How do you grip a surface that is both greasy and acidic? The site on NrdH-redoxin from a Thermoprotei archaeon is a short helix displaying methionine, alanine and isoleucine, bordered by carboxylates and a loop tyrosine. Covering those nonpolar side chains risks stripping water from the charges beside them.

The target sequence: MKLKVYTSPSCPRCEVLKETLKKLGFPFEEADVSDSEVMAELIMRDIYLEATPALECEGRIFNSDELFQGDKVNLDVIKKVLEGGK

The starting design, an 81-residue minibinder: MKEPIKIIKLLIKGPKSIQRIFKYIIVLIIKAIINAKFKGNIETILLIIDYFDELLEHYVDDKTRKRFRKKLDILLKLLLR

In silico complex, binder last:
Amino acid sequence: MKLKVYTSPSCPRCEVLKETLKKLGFPFEEADVSDSEVMAELIMRDIYLEATPALECEGRIFNSDELFQGDKVNLDVIKKVLEGGK
Amino acid sequence: MKEPIKIIKLLIKGPKSIQRIFKYIIVLIIKAIINAKFKGNIETILLIIDYFDELLEHYVDDKTRKRFRKKLDILLKLLLR
């Protein structure tokens, strides 16, 4: 299962998501959208991220609005995403 | 614009190279947008986009070129917010 977290500098929600995945025992790659190569690859794929973090699981993108309930990660959503990726 | 020579070389390589050219142009535009926000010179970005759109007119079909131009327009709106 390939997980990638799209982050940006000074992103508290990004840190919350990463810590959640670490606690659940799911390894992930991190990609910083302030890196022009990262952003360019997303644009080539017609992926237009308006906010970070975003989670990619097996090619599917889940946005911050889907992943968070307020300032807290929605664990039910995360577990469903990760179960679908198994 | 030292990168036009690299773009021309990629165009010579044929259809698989066009995706590399598109990505390379996107990288250049992103870097130019970041510099323009820092220096407040957005008019230069519009000229760069028009330049590449005109250049591509000689190398890709109009449908592909217009689709790519749309990506650049969206990119501009996304990064200027």

All structures and binding outcomes here are computed, and none has been measured. The binder faces the site with its helices 2 and 4. Each round makes mutations in the template, meaning the best binder so far.

Round 1. Should I prioritize Val27Ala, which shortens a helix 2 valine grazing target Ser36, Glu37 and Ala40?

Result: No; predicted binding falls. Alanine no longer reaches Glu37, and binder Lys23 loses its salt bridge to that glutamate. Even this marginal valine may help hold its neighbors in place.

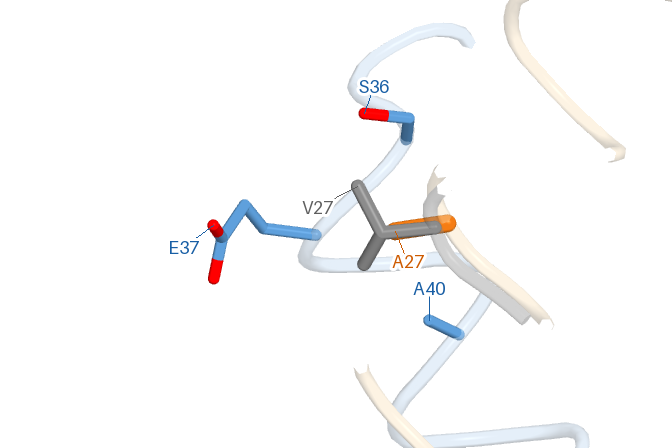
Val27Ala beside target Ser36, Glu37 and Ala40, with the old side chain gray, the new one orange and target residues blue. In every panel, a dashed line is a polar contact in that particular model; the text follows the consensus of the predictions, so the two can differ.

Round 2. Binder Lys23 forms salt bridges with target Glu37 and Glu41, while Ile30 rests on target Ser36, Met39 and Ala40. True or false: Lys23Arg + Ile30Glu changes binding very little?

Result: False; predicted binding deteriorates sharply. No reliable bound structure emerges. A carboxylate on a largely nonpolar patch is a plausible cause, though the arginine may contribute.

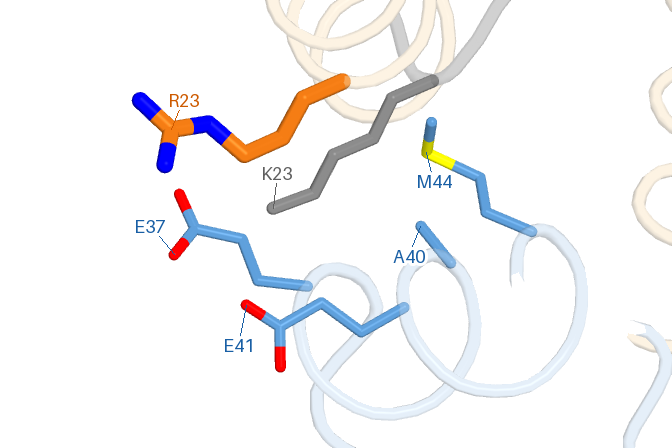
Lys23Arg with target Glu37, Ala40, Glu41 and Met44.

Round 3. Binder Phe22 and the salt-bridging Lys23 both lean on target Met44. Up, down or flat: how does Phe22Tyr + Lys23Leu affect binding?

Result: Far down, the model predicts. The binder's placement becomes uncertain. Leucine cannot pair with glutamates, and tyrosine adds a hydroxyl to a greasy contact, so either could be responsible.

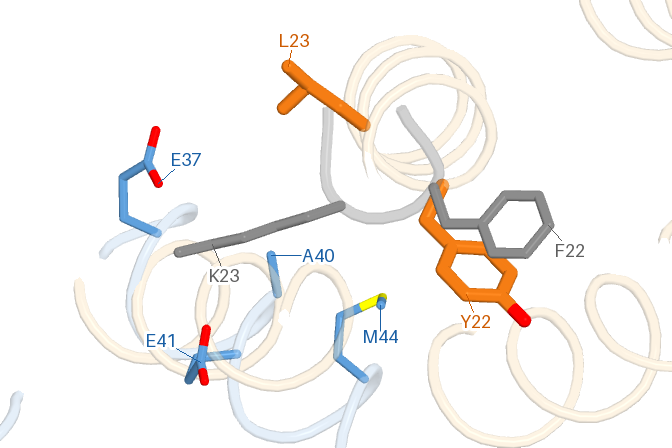
Phe22Tyr + Lys23Leu laid onto the template's pose, with target Glu37, Glu41 and Met44.

Round 4. Binder Lys31 touches target Ser36. On helix 4, Lys71 lies against target Ile43, hydrogen-bonds to its backbone and pairs with target Asp46. What would you expect Lys31Met + Lys71Arg to do to binding?

Result: Probably weaken it greatly, according to the model. Met31 keeps the serine contact, but Arg71 trades the lysine's partners for target Tyr48. The binder shifts, and its Gln19 and Phe22 leave target Met44, suggesting that a positioning anchor has been lost.

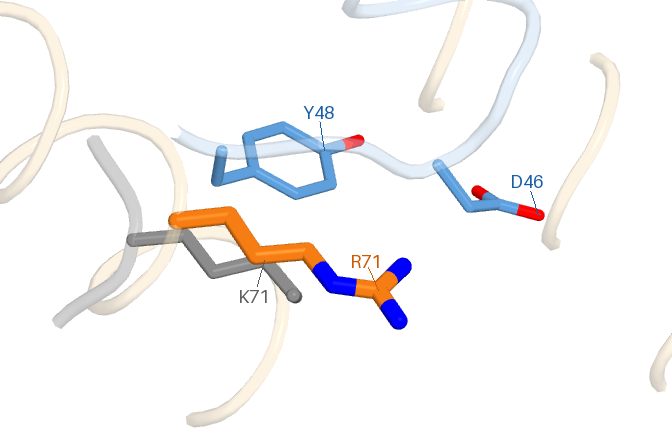
Lys71Arg with target Asp46 and Tyr48, the old binder laid onto the new pose.

Round 5. Binder Ile26 covers target Ala40, Ile43 and Met44, and Ile30 covers the adjoining patch around target Met39. Should I prioritize Ile26Val + Ile30Glu?

Result: No; predicted binding falls steeply. The model cannot place the binder with confidence. Both Ile30Glu variants behave this way, casting suspicion on the charge, although the smaller valine could also loosen the packing.

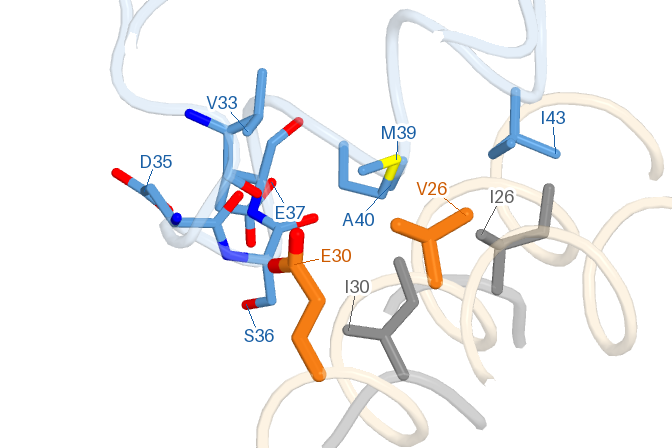
Ile26Val + Ile30Glu laid onto the template's pose, with target Ser36, Met39, Ala40 and Ile43.

Round 6. Binder Lys71 holds target Ile43 and Asp46, and Ile74 sits against target Tyr48. True or false: Lys71Gly + Ile74Lys makes little difference?

Result: False; computed binding is far weaker. There is no dependable complex to inspect. Glycine removes a salt bridge and tends to destabilize helices, but its effect cannot be separated from the new lysine's.

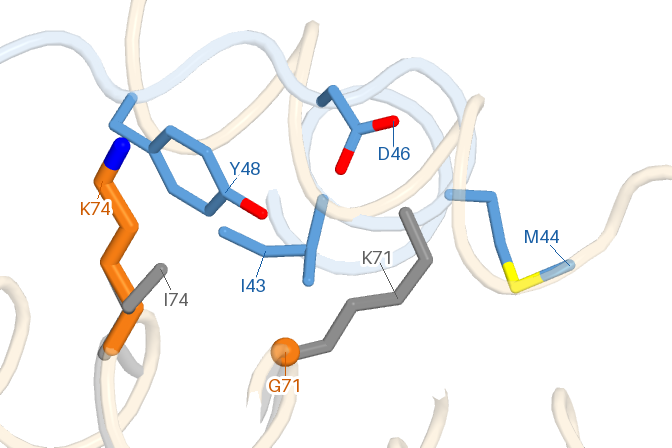
Lys71Gly + Ile74Lys laid onto the template's pose, with target Ile43, Asp46 and Tyr48.

Round 7. Binder Lys39 has no lasting target contact, while Lys71 engages target Ile43 and Asp46. Up, down or flat: where does Lys39Tyr + Lys71Arg take binding?

Result: Down, in the prediction. Tyr39 finds no partner. Arg71 keeps the salt bridge, but its hydrogen bond moves to the backbone of target Met44. Binder Gln19 and Lys23 lose that methionine, and Leu78 loses target Tyr48, so the bulkier arginine may be nudging the interface apart.

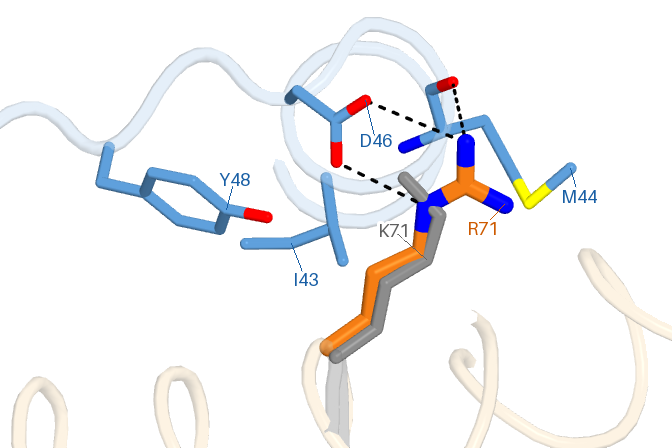
Lys71Arg with target Ile43, Met44, Asp46 and Tyr48.

Round 8. What would you expect from Lys71Glu, which reverses the charge paired with target Asp46?

Result: Much weaker predicted binding. No convincing bound arrangement remains. Glutamate probably repels the aspartate, and it cannot donate a hydrogen bond to the target's backbone.

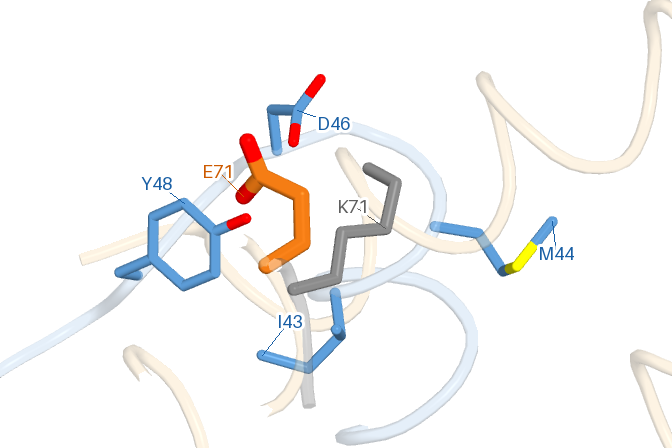
Lys71Glu laid onto the template's pose, with target Ile43, Met44 and Asp46.

Round 9. Should I prioritize Lys23Glu, at the lysine bridging target Glu37 and Glu41?

Result: No; modelled binding drops sharply. The docking becomes unreliable, presumably because favorable charge pairing gives way to a cluster of acids.

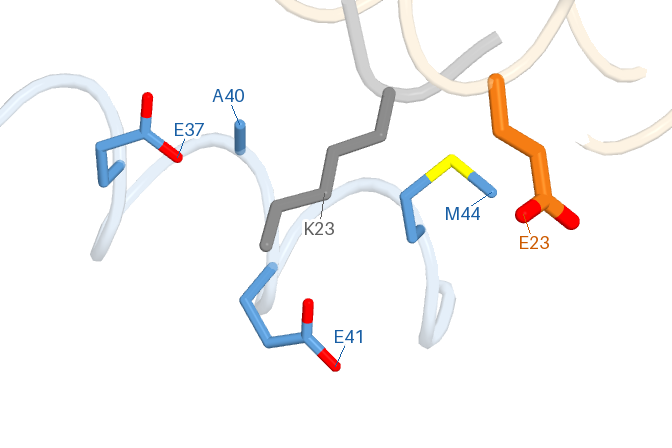
Lys23Glu laid onto the template's pose, with target Glu37 and Glu41.

Round 10. Binder Lys2 sits in a loop with no persistent target contact. True or false: Lys2Asn changes binding very little?

Result: True; predicted binding is about the same. Asparagine also stays out of the interface, and the template is unchanged.

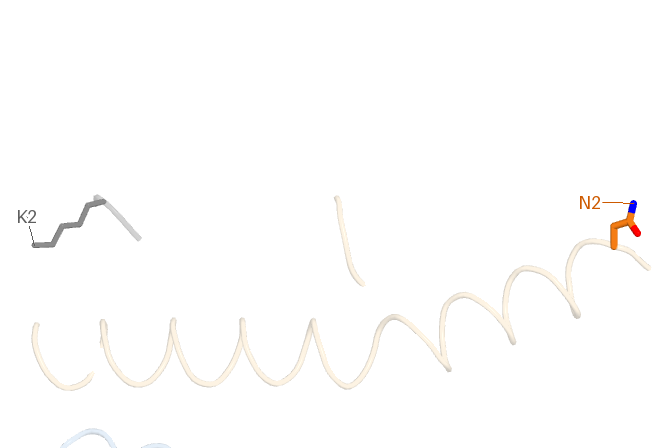
Lys2Asn, the old binder laid onto the new pose, with no target residue close enough to draw.

Round 11. Binder Leu75 nestles against target Ile43. Up, down or flat: how does Leu75Trp affect binding?

Result: Down a long way, by prediction. The model finds no trustworthy fit, perhaps because the indole ring is too large for a space that suits leucine.

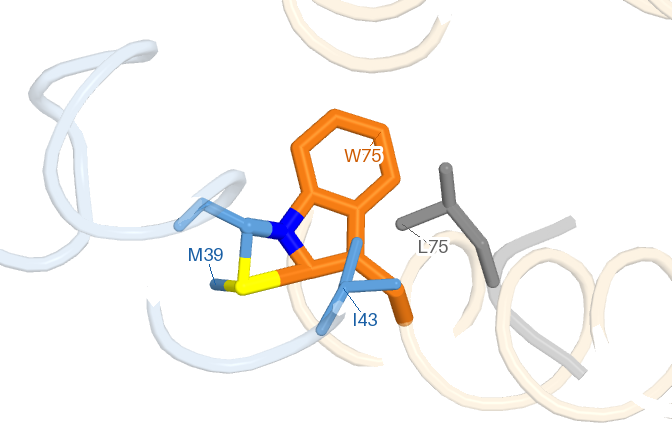
Leu75Trp with target Met39 and Ile43.

Round 12. Binder Leu78 lies against target Tyr48 and Glu50. What would you expect Leu78Arg to do?

Result: Weaken binding greatly, the model suggests. The complex becomes poorly defined. Despite the nearby glutamate, this position seems to value nonpolar packing over a possible salt bridge.

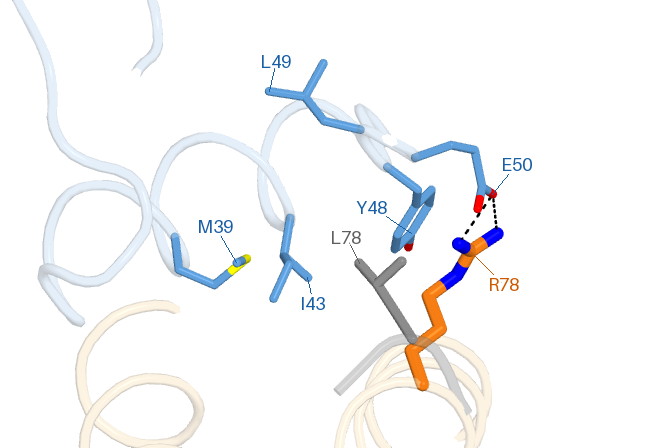
Leu78Arg with target Met39, Ile43, Tyr48 and Glu50.

Round 13. Should I prioritize Ile74Arg, at the helix 4 isoleucine touching target Tyr48?

Result: Yes; predicted binding rises, and this variant becomes the template. Arg74 touches the same tyrosine, so the contacts alone do not explain the gain. Arginine can interact well with aromatic rings, and its charge may suit the acidic surroundings.

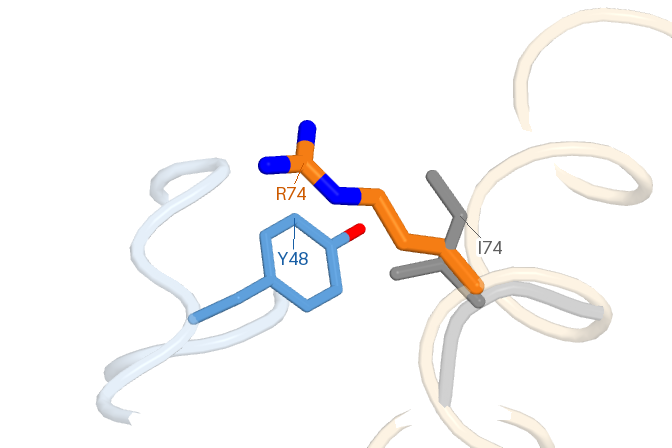
Ile74Arg with target Tyr48.

Round 14. Neither binder Ile34, in helix 2, nor Phe68, in helix 4, consistently touches the target. True or false: Ile34Pro + Phe68Leu has little effect?

Result: False; predicted binding deteriorates severely. No clear binding mode survives. The damage may be to the binder's own fold, since proline disrupts helices and a smaller residue at 68 could loosen internal packing.

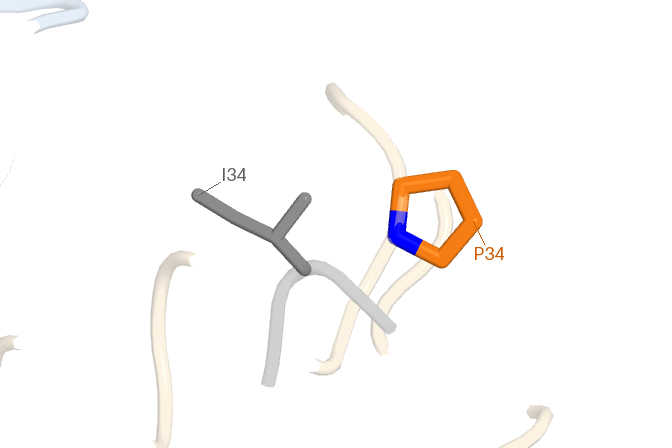
Ile34Pro laid onto the template's pose, with no target residue close enough to draw.

Round 15. Binder Lys31 meets target Ser36, and Leu78 meets target Tyr48 and Glu50. Up, down or flat: what does Lys31Tyr + Leu78Tyr do to binding?

Result: Down, as modelled. Tyr78 reaches target Met39, Ile43, Tyr48 and Leu49, hydrogen-bonding to the Leu49 backbone. However, Tyr31 leaves the serine, binder Lys23 loses target Ala40, and binder Arg81 loses its hold on target Glu50. Those losses may outweigh the new contacts.

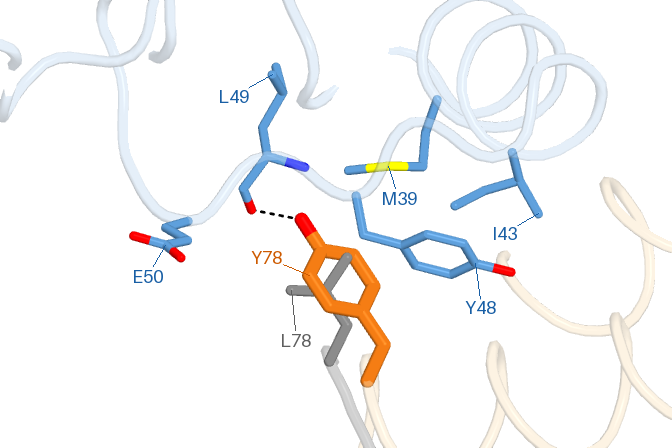
Leu78Tyr with target Met39, Ile43, Tyr48, Leu49 and Glu50.

Round 16. Binder Met1 and Ile34 both lack a stable target contact. What would you expect Met1Ser + Ile34Arg to do, if anything?

Result: Strengthen binding, the model predicts, and both mutations join the template. Ser1 remains unengaged, while Arg34 rests on target Ser34 and hydrogen-bonds to target Ser36 and the backbone of target Val33 and Ser34. This extension of the interface is a likely explanation, though neither mutation is tested alone.

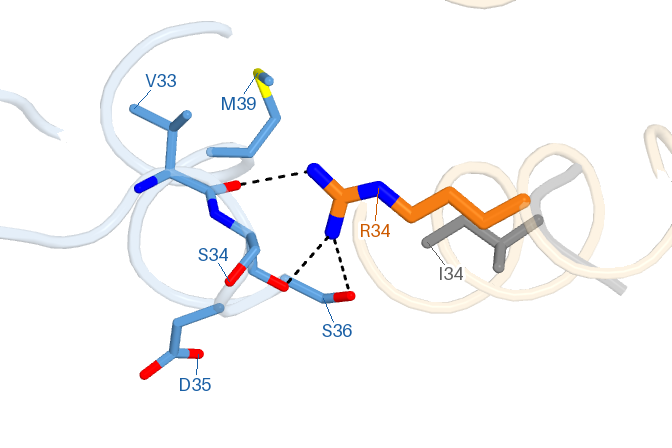
Ile34Arg with target Val33, Ser34, Asp35 and Ser36.

Round 17. Should I prioritize Lys31Asp, at the lysine resting on target Ser36?

Result: No particular reason; predicted binding is essentially unchanged, and the template keeps its lysine. Asp31 hydrogen-bonds to the serine, binder Val27 settles against target Ser36 and Glu37, and binder Leu79 meets target Met39. These added contacts bring no evident benefit.

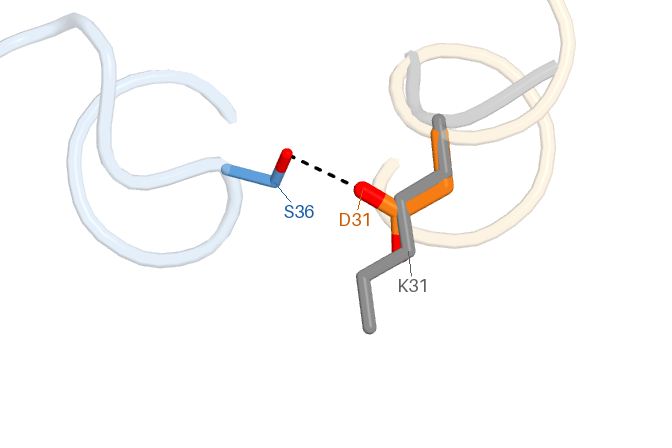
Lys31Asp with target Ser36.

Round 18. Binder Lys71 now bonds to the backbone of target Ile43 and Met44 and pairs with Asp46, while Leu78 still touches target Tyr48 and Glu50. True or false: Lys71Arg + Leu78Glu changes little?

Result: False; computed binding is far weaker. Arg71 hydrogen-bonds with target Met44 and Tyr48 but lacks the salt bridge. Glu78 keeps only the tyrosine, and binder Arg81 releases Glu50. Lost charge pairing and repulsion between glutamates may both contribute.

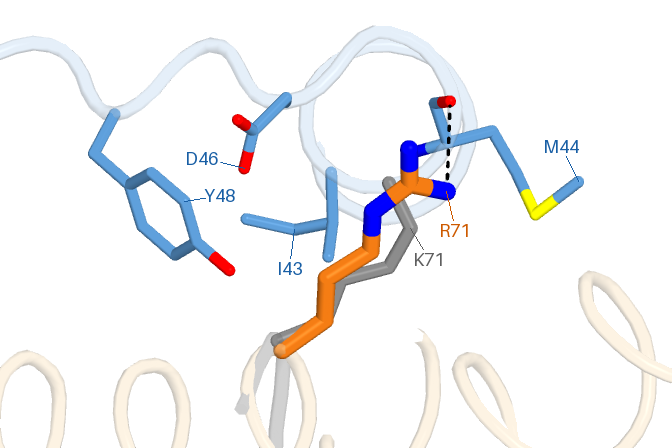
Lys71Arg with target Ile43, Met44, Asp46 and Tyr48.

The best design overall carries Met1Ser + Ile34Arg + Ile74Arg. It is predicted to bind far better than the starting design, with a confidently modelled interface.

Its sequence: SKEPIKIIKLLIKGPKSIQRIFKYIIVLIIKAIRNAKFKGNIETILLIIDYFDELLEHYVDDKTRKRFRKKLDRLLKLLLR

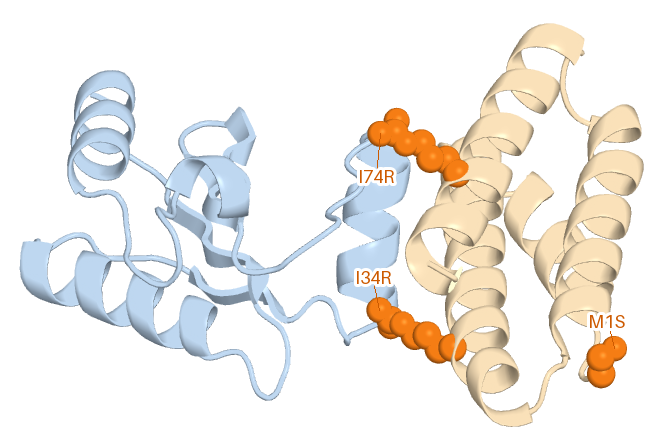
The final complex, with the target pale blue, the binder pale orange and the side chains from Met1Ser + Ile34Arg + Ile74Arg as orange spheres.

So what does this target want? The predictions favor a snug nonpolar center with positive charges around it. Binder Phe22, Ile26, Ile30 and Leu75 cover the target's patch of Met39, Ala40, Ile43 and Met44, and binder Leu78 continues the packing onto target Tyr48. Lysine at binder position 23 pairs with target Glu37 and Glu41, while lysine at 71 engages target Asp46 and the nearby backbone. At the edges, the favored design has arginine at 74 against the tyrosine and arginine at 34 donating hydrogen bonds around target Ser34. Binder positions 2 and 31 allow some latitude.

The predictions argue against acids at 23 or 71, tryptophan at 75, arginine at 78 and trimming Val27 to alanine. With less certainty, because these appear only in paired mutations, they also discourage glutamate at 30 or 78, proline at 34, and even the conservative exchange of Lys71 for arginine.